Scientist: The target is a DUF4439 domain-containing protein from Nocardiopsaceae.

Target sequence: MSADSPGESPDGSPSEDEPTDAEALQNALRAEHAAVYGYGFIGAHCAGKDRERSYTCLDAHRTKRDTLRSELVRLSVDPAASKSAYALPDATDQDTLDTFATELEERTTHGYLRLAAANDVSLRDLAARSLQEATVRGLTWGAELVDLPGFPDGSGGSAPEDVAGD

Starting binder sequence: MSKWKALKKVVKLSEALYEVIKVRNEEDAEEMKDELEEFKKKAWKKDYKNLEEFIDDEEEYMQFLIEKLSKP

Folding the sequences together gives this model.
């Protein structure tokens, strides 16, 4: 009737069912490769303020790509290479490009969410800060898709004329 | 994409990150439980005047999550 200790490690090592830090880094790096390619496309089809935003986002993703590569090299793991091409939208109107940008940022946030479970504390910090940065970028692009003056329903946005409704 | 659909996705990401903290340290998660539920409640009631106000709340909440994740 001795209860053996569970097989879990007290040092916080991942179980067989969790990705290693290197696997989580590669997953995030692949998302960054797609984002760099995607923002190059967005920037090529935008002008003015939207083009400047696309270049700012492109630079942010290039920086994260390089950081993730460095982390993999420190673990003695060859960083995943970018593909020669990634899926792009069929159209280049601004609403389509804004939606595409939000999708790139969403993929990035999912990559960093997985990295946030890393064993290395510095990788958890990198992941959480990068996740938040991507979330704000996605929200910013998403705001260009909707008419302002504010959030719907609470400010009487584009709701119908039914003044008695809830 | 509507503003509320985008906010819902961000709330879901915050929930997912909360679960990462919970697996690592249940005491830290318990400290954040009420803050997460209030963040979700305000977003569900659509109780934000604009995107900037939502981003401010999200950043404040994420800073607490980051602090918990950055512990050894």
């Amino acid at each position: 009737m001795s209860a053996d200790s569970p097989g879990e490690s007290p040092d916080g090592s991942p179980s067989e069912d969790e990705p290693t830090d290197a696997e989580a880094l590669q997953n995030a790096l692949r998302a960054e490769h797609a984002a760099v390619y995607g923002y190059g496309f967005i920037g090529a089809h935008c002008a003015g303020k939207d083009r400047e935003r696309s270049y700012t986002c492109l630079d942010a993703h290039r920086t994260k790509r390089d950081t993730l590569r460095s982390e993999l090299v420190r673990l003695s793991v060859d960083p995943a290479a970018s593909k020669s091409a990634y899926a792009l939208p069929d159209a280049t109107d601004q609403d389509t490009l804004d939606t595409f940008a939000t999708e790139l940022e969403e993929r990035t946030t999912h990559g960093y969410l997985r990295l946030a479970a890393a064993n290395d504390v510095s990788l958890r910090d990198l992941a959480a800060r990068s996740l938040q940065e991507a979330t704000v970028r996605g929200l910013t692009w998403g705001a260009e898709l909707v008419d302002l003056p504010g959030f719907p329903d609470g400010s009487g946005g584009s709701a119908p004329e039914d003044v008695a409704g809830d | 994409m509507s503003k509320w659909k985008a906010l819902k996705k961000v709330v879901k990401l915050s929930e997912a990150l909360y679960e990462v903290i919970k697996v690592r340290n249940e005491e830290d998660a318990e400290e954040m439980k009420d803050e997460l539920e209030e963040f979700k409640k305000k977003a569900w009631k659509k109780d934000y005047k604009n995107l900037e106000e939502f981003i401010d709340d999200e950043e404040e909440y994420m800073q607490f999550l980051i602090e918990k994740l950055s512990k050894p």

Colleague: All structures and binding outcomes here are computed by a model, not measured.

Scientist: What does E58R, in the binder's third helix, do in the first trial?

Colleague: It is predicted to destabilize the complex severely. Glu58 hydrogen-bonds to target Gln132, whereas the arginine variant cannot be placed reliably. A long, positive side chain may suit this spot poorly.

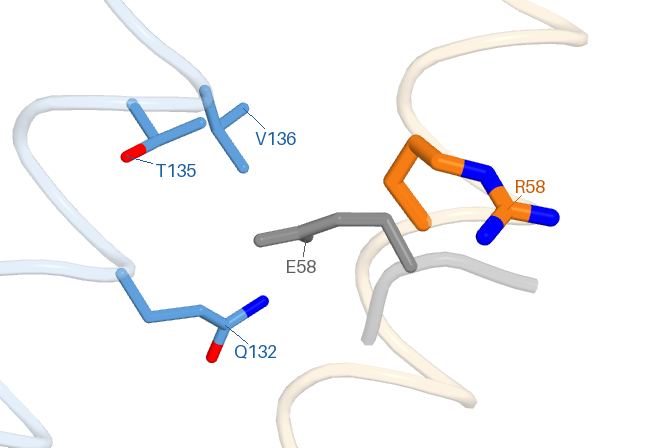
E58R overlaid on the earlier pose, with the old side chain gray, the new one orange, and target Gln132, Thr135 and Val136 blue. The close-ups each come from a single predicted structure, whose polar contacts are dashed; a bond that most other predictions lack is treated as absent in the text.

Scientist: And R24H/K71D, in the first helix and the tail?

Colleague: That pair is far less likely to bind, by the model. Arg24 hydrogen-bonds to the backbone of target Ala118 and rests against target Arg124, which also forms a backbone hydrogen bond with binder Lys71. The variant has no dependable pose, and neither substitution can be blamed alone.

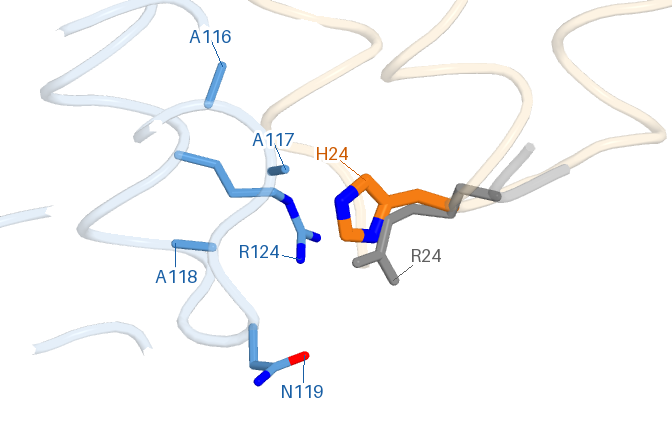
R24H near target Ala117, Ala118 and Arg124.

Scientist: What about W44E, in the second helix?

Colleague: It is predicted to stabilize the complex and becomes the current lead. Neither side chain touches the target consistently, but the binder shifts, bringing its Lys3 against target Leu145 and its Ile55 against target Leu139. The benefit is presumably indirect.

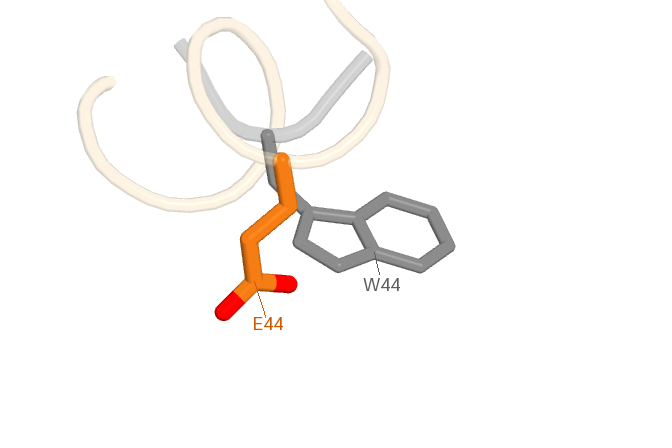
W44E, with no target residue close enough to draw.

Scientist: With Glu44 in place, how does S2E at the N-terminus fare?

Colleague: It is predicted to be tolerated, without gain, and is not kept. Ser2 has no lasting contact, and Glu2 only grazes target Leu148. Binder Trp4 leaves target Phe151, and binder Ile55 leaves target Leu139, suggesting those contacts are dispensable.

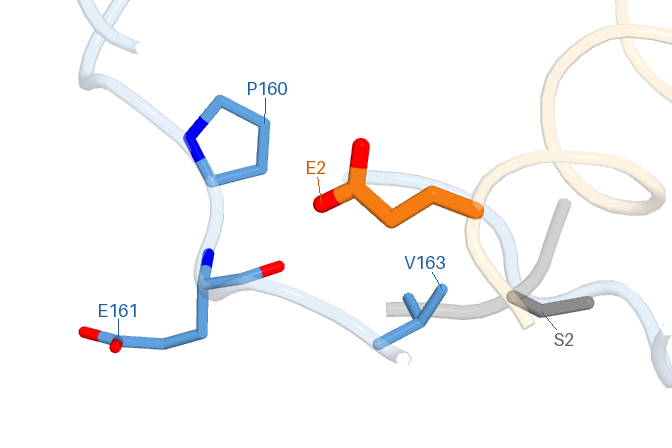
S2E with target Pro160, Glu161 and Val163, the old binder overlaid on the new pose.

Scientist: What happens with W4V/L51Y, in the first and third helices?

Colleague: The prediction is that they destabilize the complex. Val4 lacks the tryptophan's contact with target Phe151, while position 51 trades target Leu139 for Phe151. The pose moves, separating binder Lys3 from target Leu145 and binder Phe54 from Leu139. Poorer cover of that hydrophobic leucine may be the cost, though the trial isolates neither substitution.

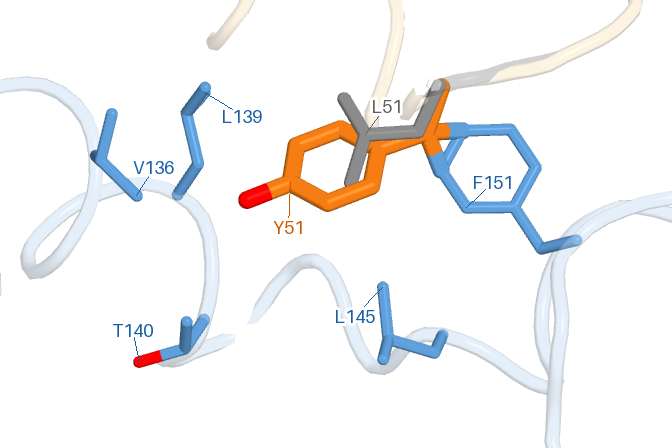
L51Y with target Val136, Leu139 and Phe151, the old binder overlaid on the new pose.

Scientist: And L51F by itself?

Colleague: It is predicted to be damaging. Leu51 lies against target Leu139, and phenylalanine leaves the binder's placement uncertain. Both aromatic variants rank lower, so a rigid ring may fit here less well than a branched aliphatic side chain.

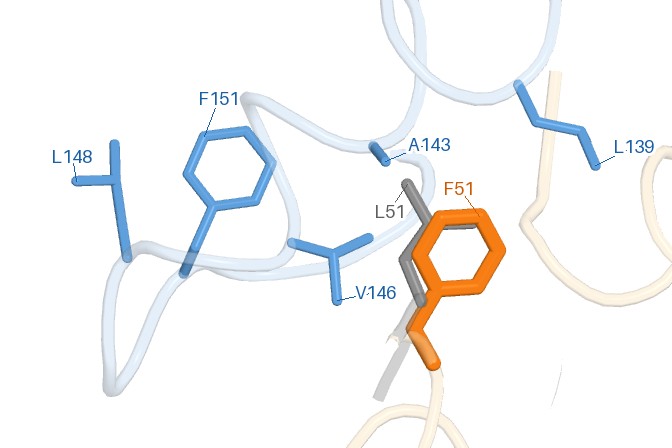
L51F among target Leu139, Ala143, Val146 and Phe151.

Scientist: How about V10I, in the first helix?

Colleague: By the model, binding becomes much less likely. Val10 nestles against target Thr135 and Leu139, and no convincing arrangement emerges for Ile10. Isoleucine adds just one carbon, which suggests there is little spare room.

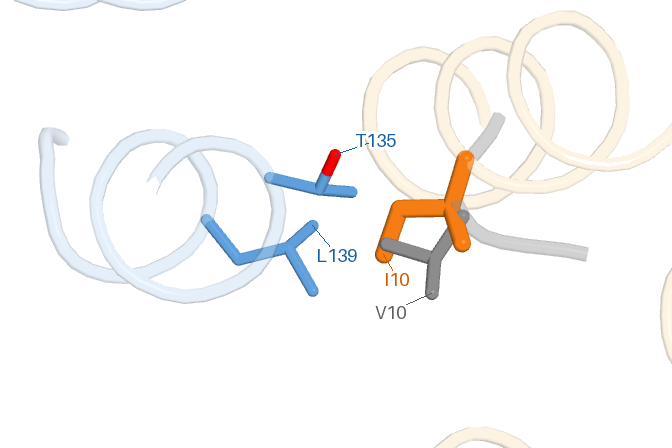
V10I beside target Thr135 and Leu139.

Scientist: What does R24Y do, farther along that helix?

Colleague: It is predicted to be very damaging. In the current lead, Arg24 leans on target Arg124 despite their shared charge, while the tyrosine variant has no trustworthy pose. Arginines can stack their flat guanidinium groups, and perhaps neither tyrosine nor histidine reproduces that geometry, although histidine comes with a second substitution.

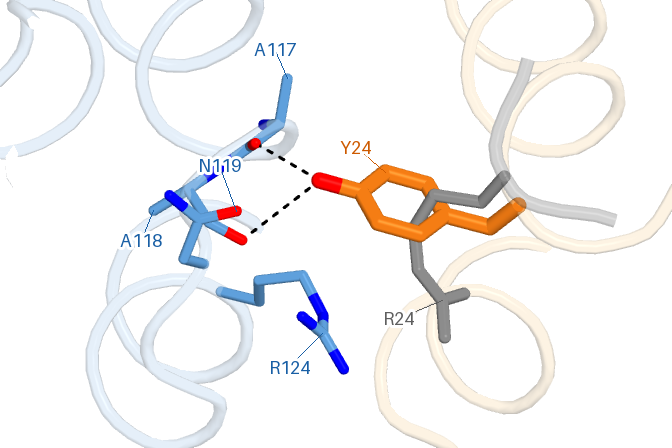
R24Y near target Ala117, Ala118 and Arg124.

Scientist: And N50M, in the loop before the third helix?

Colleague: A large destabilization is predicted. Asn50 only brushes target Leu148 and Phe151, and the variant's placement is unresolved, so the contacts don't explain it. Asparagine often caps the start of a helix, so its role could be structural.

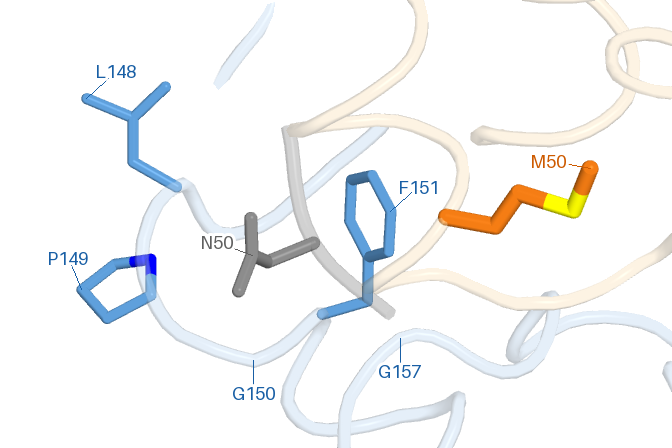
N50M overlaid on the earlier pose, near target Leu148, Pro149 and Phe151.

Scientist: What about L69D, near the end of the third helix?

Colleague: The model makes that design far less likely to bind. Leu69 sits against target Arg124 and shares a backbone hydrogen bond with it. Aspartate could in principle pair with arginine, but no reliable complex appears. Leucine's nonpolar bulk probably matters more here than an opposite charge.

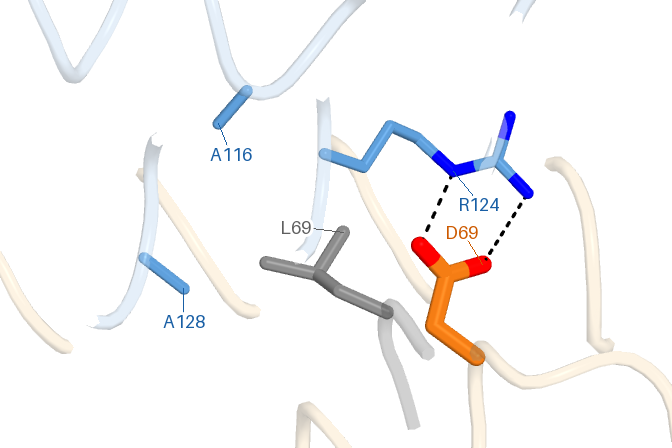
L69D with target Ala116, Arg124 and Ala128.

Scientist: How does K9A, in the first helix, compare?

Colleague: It is predicted to destabilize the complex greatly. Lys9 forms a salt bridge with target Glu106. Alanine has neither the reach nor the charge for that, which may be why the model cannot settle on a pose.

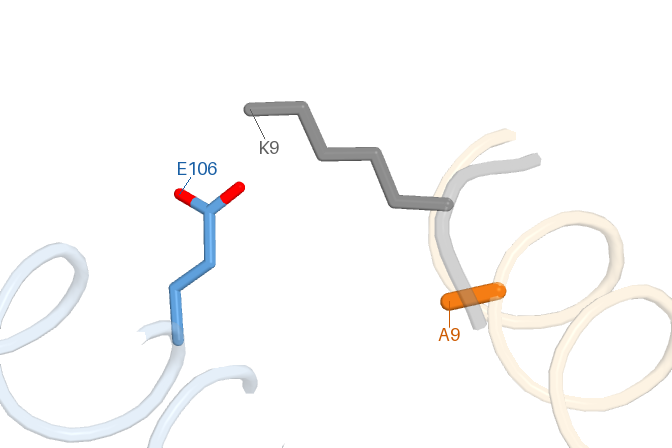
K9A beside target Glu106.

Scientist: And L17W, in the same helix?

Colleague: That is predicted to be highly damaging. Leu17 makes a hydrophobic contact with target Leu113, and the tryptophan variant has no clear docking position. Its large indole ring probably crowds the space between the helices.

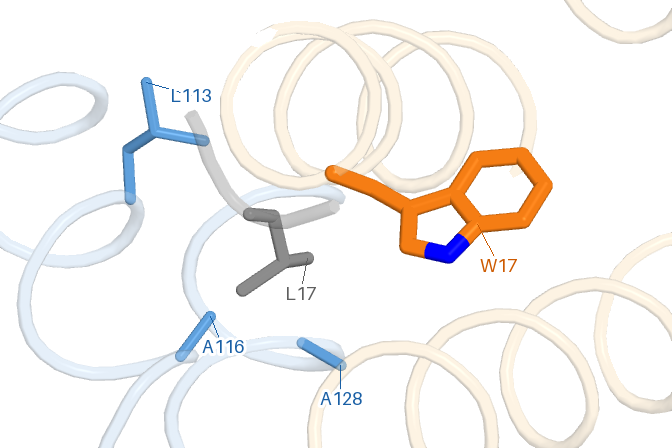
L17W with target Leu113, Ala116 and Ala128.

Scientist: Back in the loop, what does N50I do?

Colleague: Binding is far less likely, by the model. Asn50's glancing contacts with target Leu148 and Phe151 again explain little, and Ile50 yields no dependable pose. Two differently shaped hydrophobic replacements give the same result, consistent with asparagine supporting the binder's local structure.

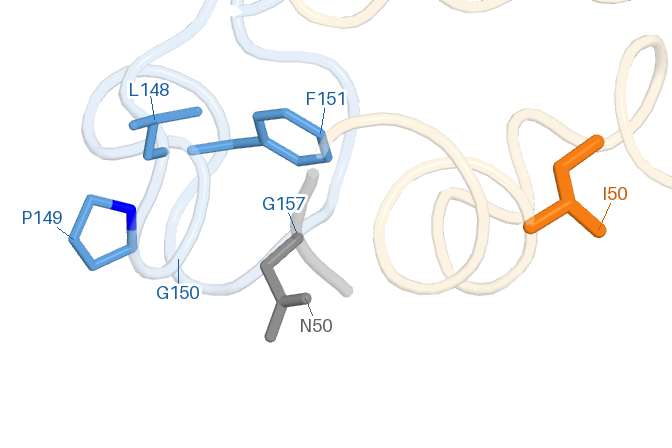
N50I overlaid on the earlier pose, near target Leu148, Gly150 and Phe151.

Scientist: What about W4F, early in the first helix?

Colleague: It is predicted to destabilize the complex. Trp4 touches target Phe151, but the smaller ring finds no steady partner. The binder moves, and its Lys3 and Ile55 lose target Leu145 and Leu139, respectively. Since S2E sheds two of these contacts without penalty, they are an incomplete explanation.

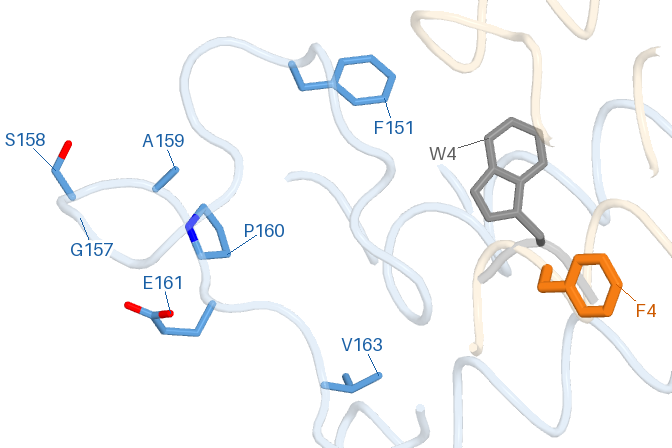
W4F near target Phe151, Pro160 and Val163.

Scientist: How does E58F, in the third helix, fare?

Colleague: It is predicted to stabilize the complex greatly, and joins W44E in the current lead. Glutamate's hydrogen bond to target Gln132 gives way to a ring lying across Gln132, Thr135 and Val136. The pose adjusts, so binder Leu13 reaches target Leu113 and Leu131, and binder Leu17 also meets Leu131. Binder Lys3 and Ile55 give up target Leu145 and Leu139. Taken with E58R, this suggests the patch prefers a broad nonpolar face to either charge.

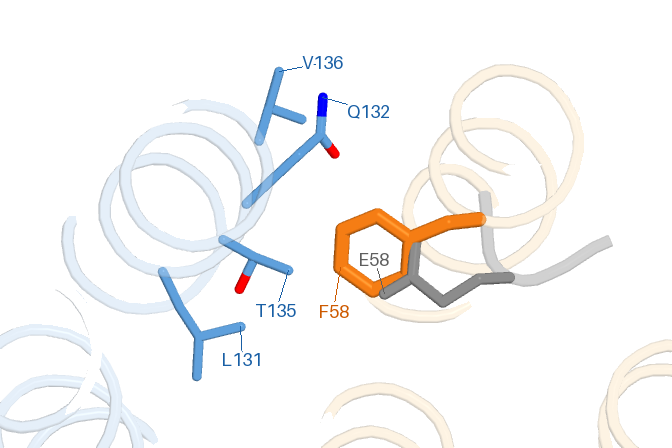
E58F with target Leu131, Gln132, Thr135 and Val136.

Scientist: And V23K/L65V, in the first and third helices?

Colleague: The pair is predicted to be advantageous, and both carry forward. Val23 has no regular target partner, whereas Lys23 forms a salt bridge with Glu18 in a target loop. Position 65 merely skims target Ala128 with either side chain. The new charge pair is a plausible cause, but no variant separates the two substitutions.

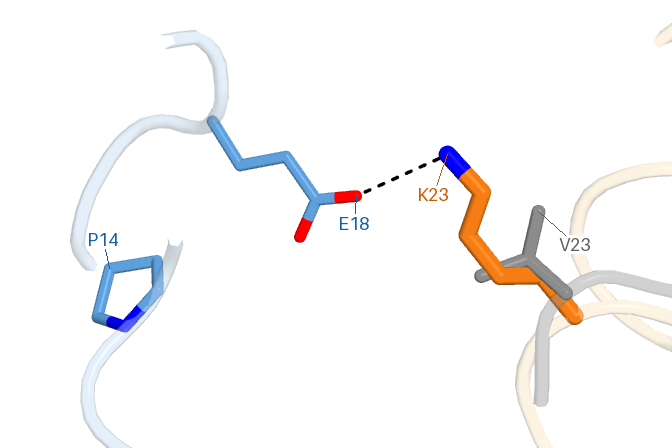
V23K near target Pro14 and Glu18.

Scientist: What does K71L do in the tail?

Colleague: Predicted binding is essentially unchanged, so Lys71 stays. The hydrogen bond to target Arg124 persists, as one would expect of a backbone interaction. New contacts from binder Lys3 to target Asp153 and binder Tyr48 to target Phe151 bring no evident benefit.

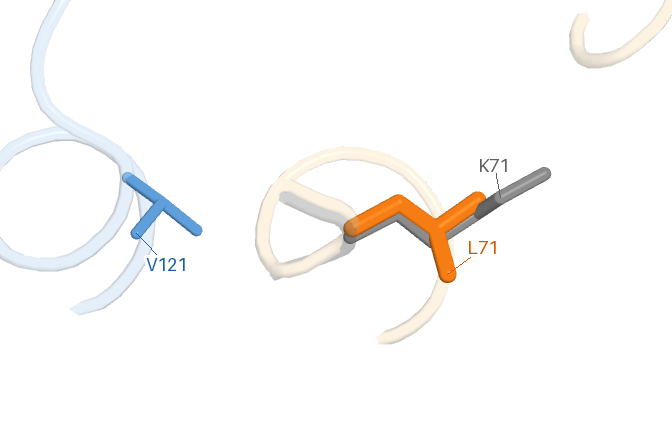
K71L near target Val121.

Scientist: How about K9R, back in the first helix?

Colleague: It is predicted to be tolerated, leaving the current lead as it is. Arginine preserves the salt bridge with target Glu106 and also presses against it, while binder Lys3 regains target Leu145. Set beside K9A, this suggests that a long, positive side chain is what counts.

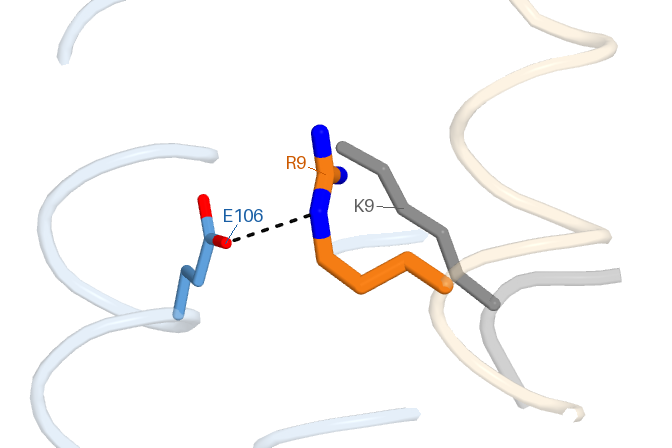
K9R beside target Glu106.

Scientist: And E59V, in the third helix?

Colleague: That variant is about equally likely to bind, by the model, and is not adopted. Both side chains contact target Gln132. As the pose shifts, binder Met1 meets target Leu139 and Gly142, and binder Leu69 meets target Ala128. Meanwhile binder Val10 leaves target Thr135 and Leu139, and binder Leu13 leaves target Thr109. The gains and losses may cancel.

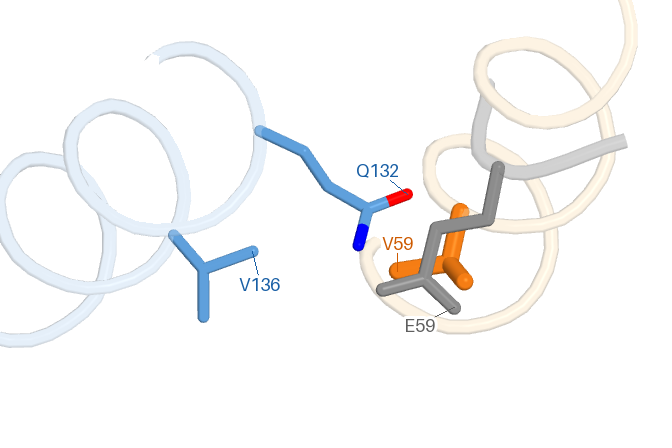
E59V with target Gln132 and Val136.

Scientist: Which design ranks best overall?

Colleague: The one carrying V23K/W44E/E58F/L65V, which the model finds far more likely to bind than the start, with a confidently predicted interface.

Its sequence is: MSKWKALKKVVKLSEALYEVIKKRNEEDAEEMKDELEEFKKKAEKKDYKNLEEFIDDFEEYMQFVIEKLSKP

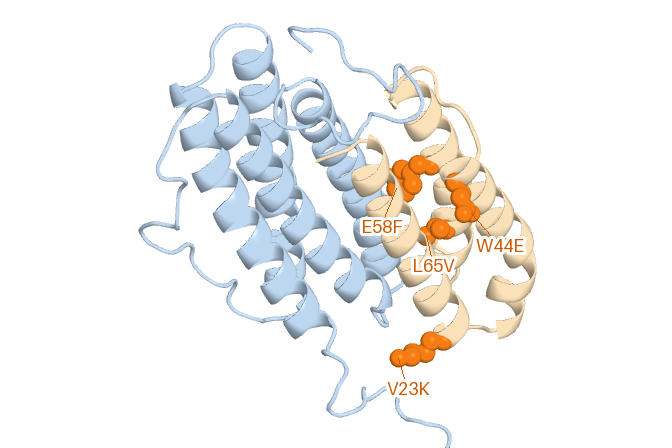
The whole final complex, with the target pale blue, the binder pale orange, and side chains that differ from the start as orange spheres.

Scientist: So what does this target want from a binder?

Colleague: The predictions favor a closely fitted nonpolar face on the binder's first and third helices. Binder Val10, Leu13, Leu17, Leu51 and Phe54 together cover target Leu113, Leu131, Thr135 and Leu139. The clearest gain comes from phenylalanine at 58, against target Gln132, Thr135 and Val136.

Around that core, they favor lysine or arginine at binder position 9 for target Glu106, and binder Arg24 and Leu69 against target Arg124. Binder Lys23 may help by reaching target Glu18. The binder's Glu44 and Asn50 are preferred despite little direct contact, while positions 2, 59 and 71 show some latitude.

They disfavor extra bulk at binder positions 10 and 17, an aromatic ring at 24 or 51, a smaller side chain at 4, and hydrophobic replacements at 50. They also argue against a charge at 58, aspartate at 69, and losing the positive side chain at 9.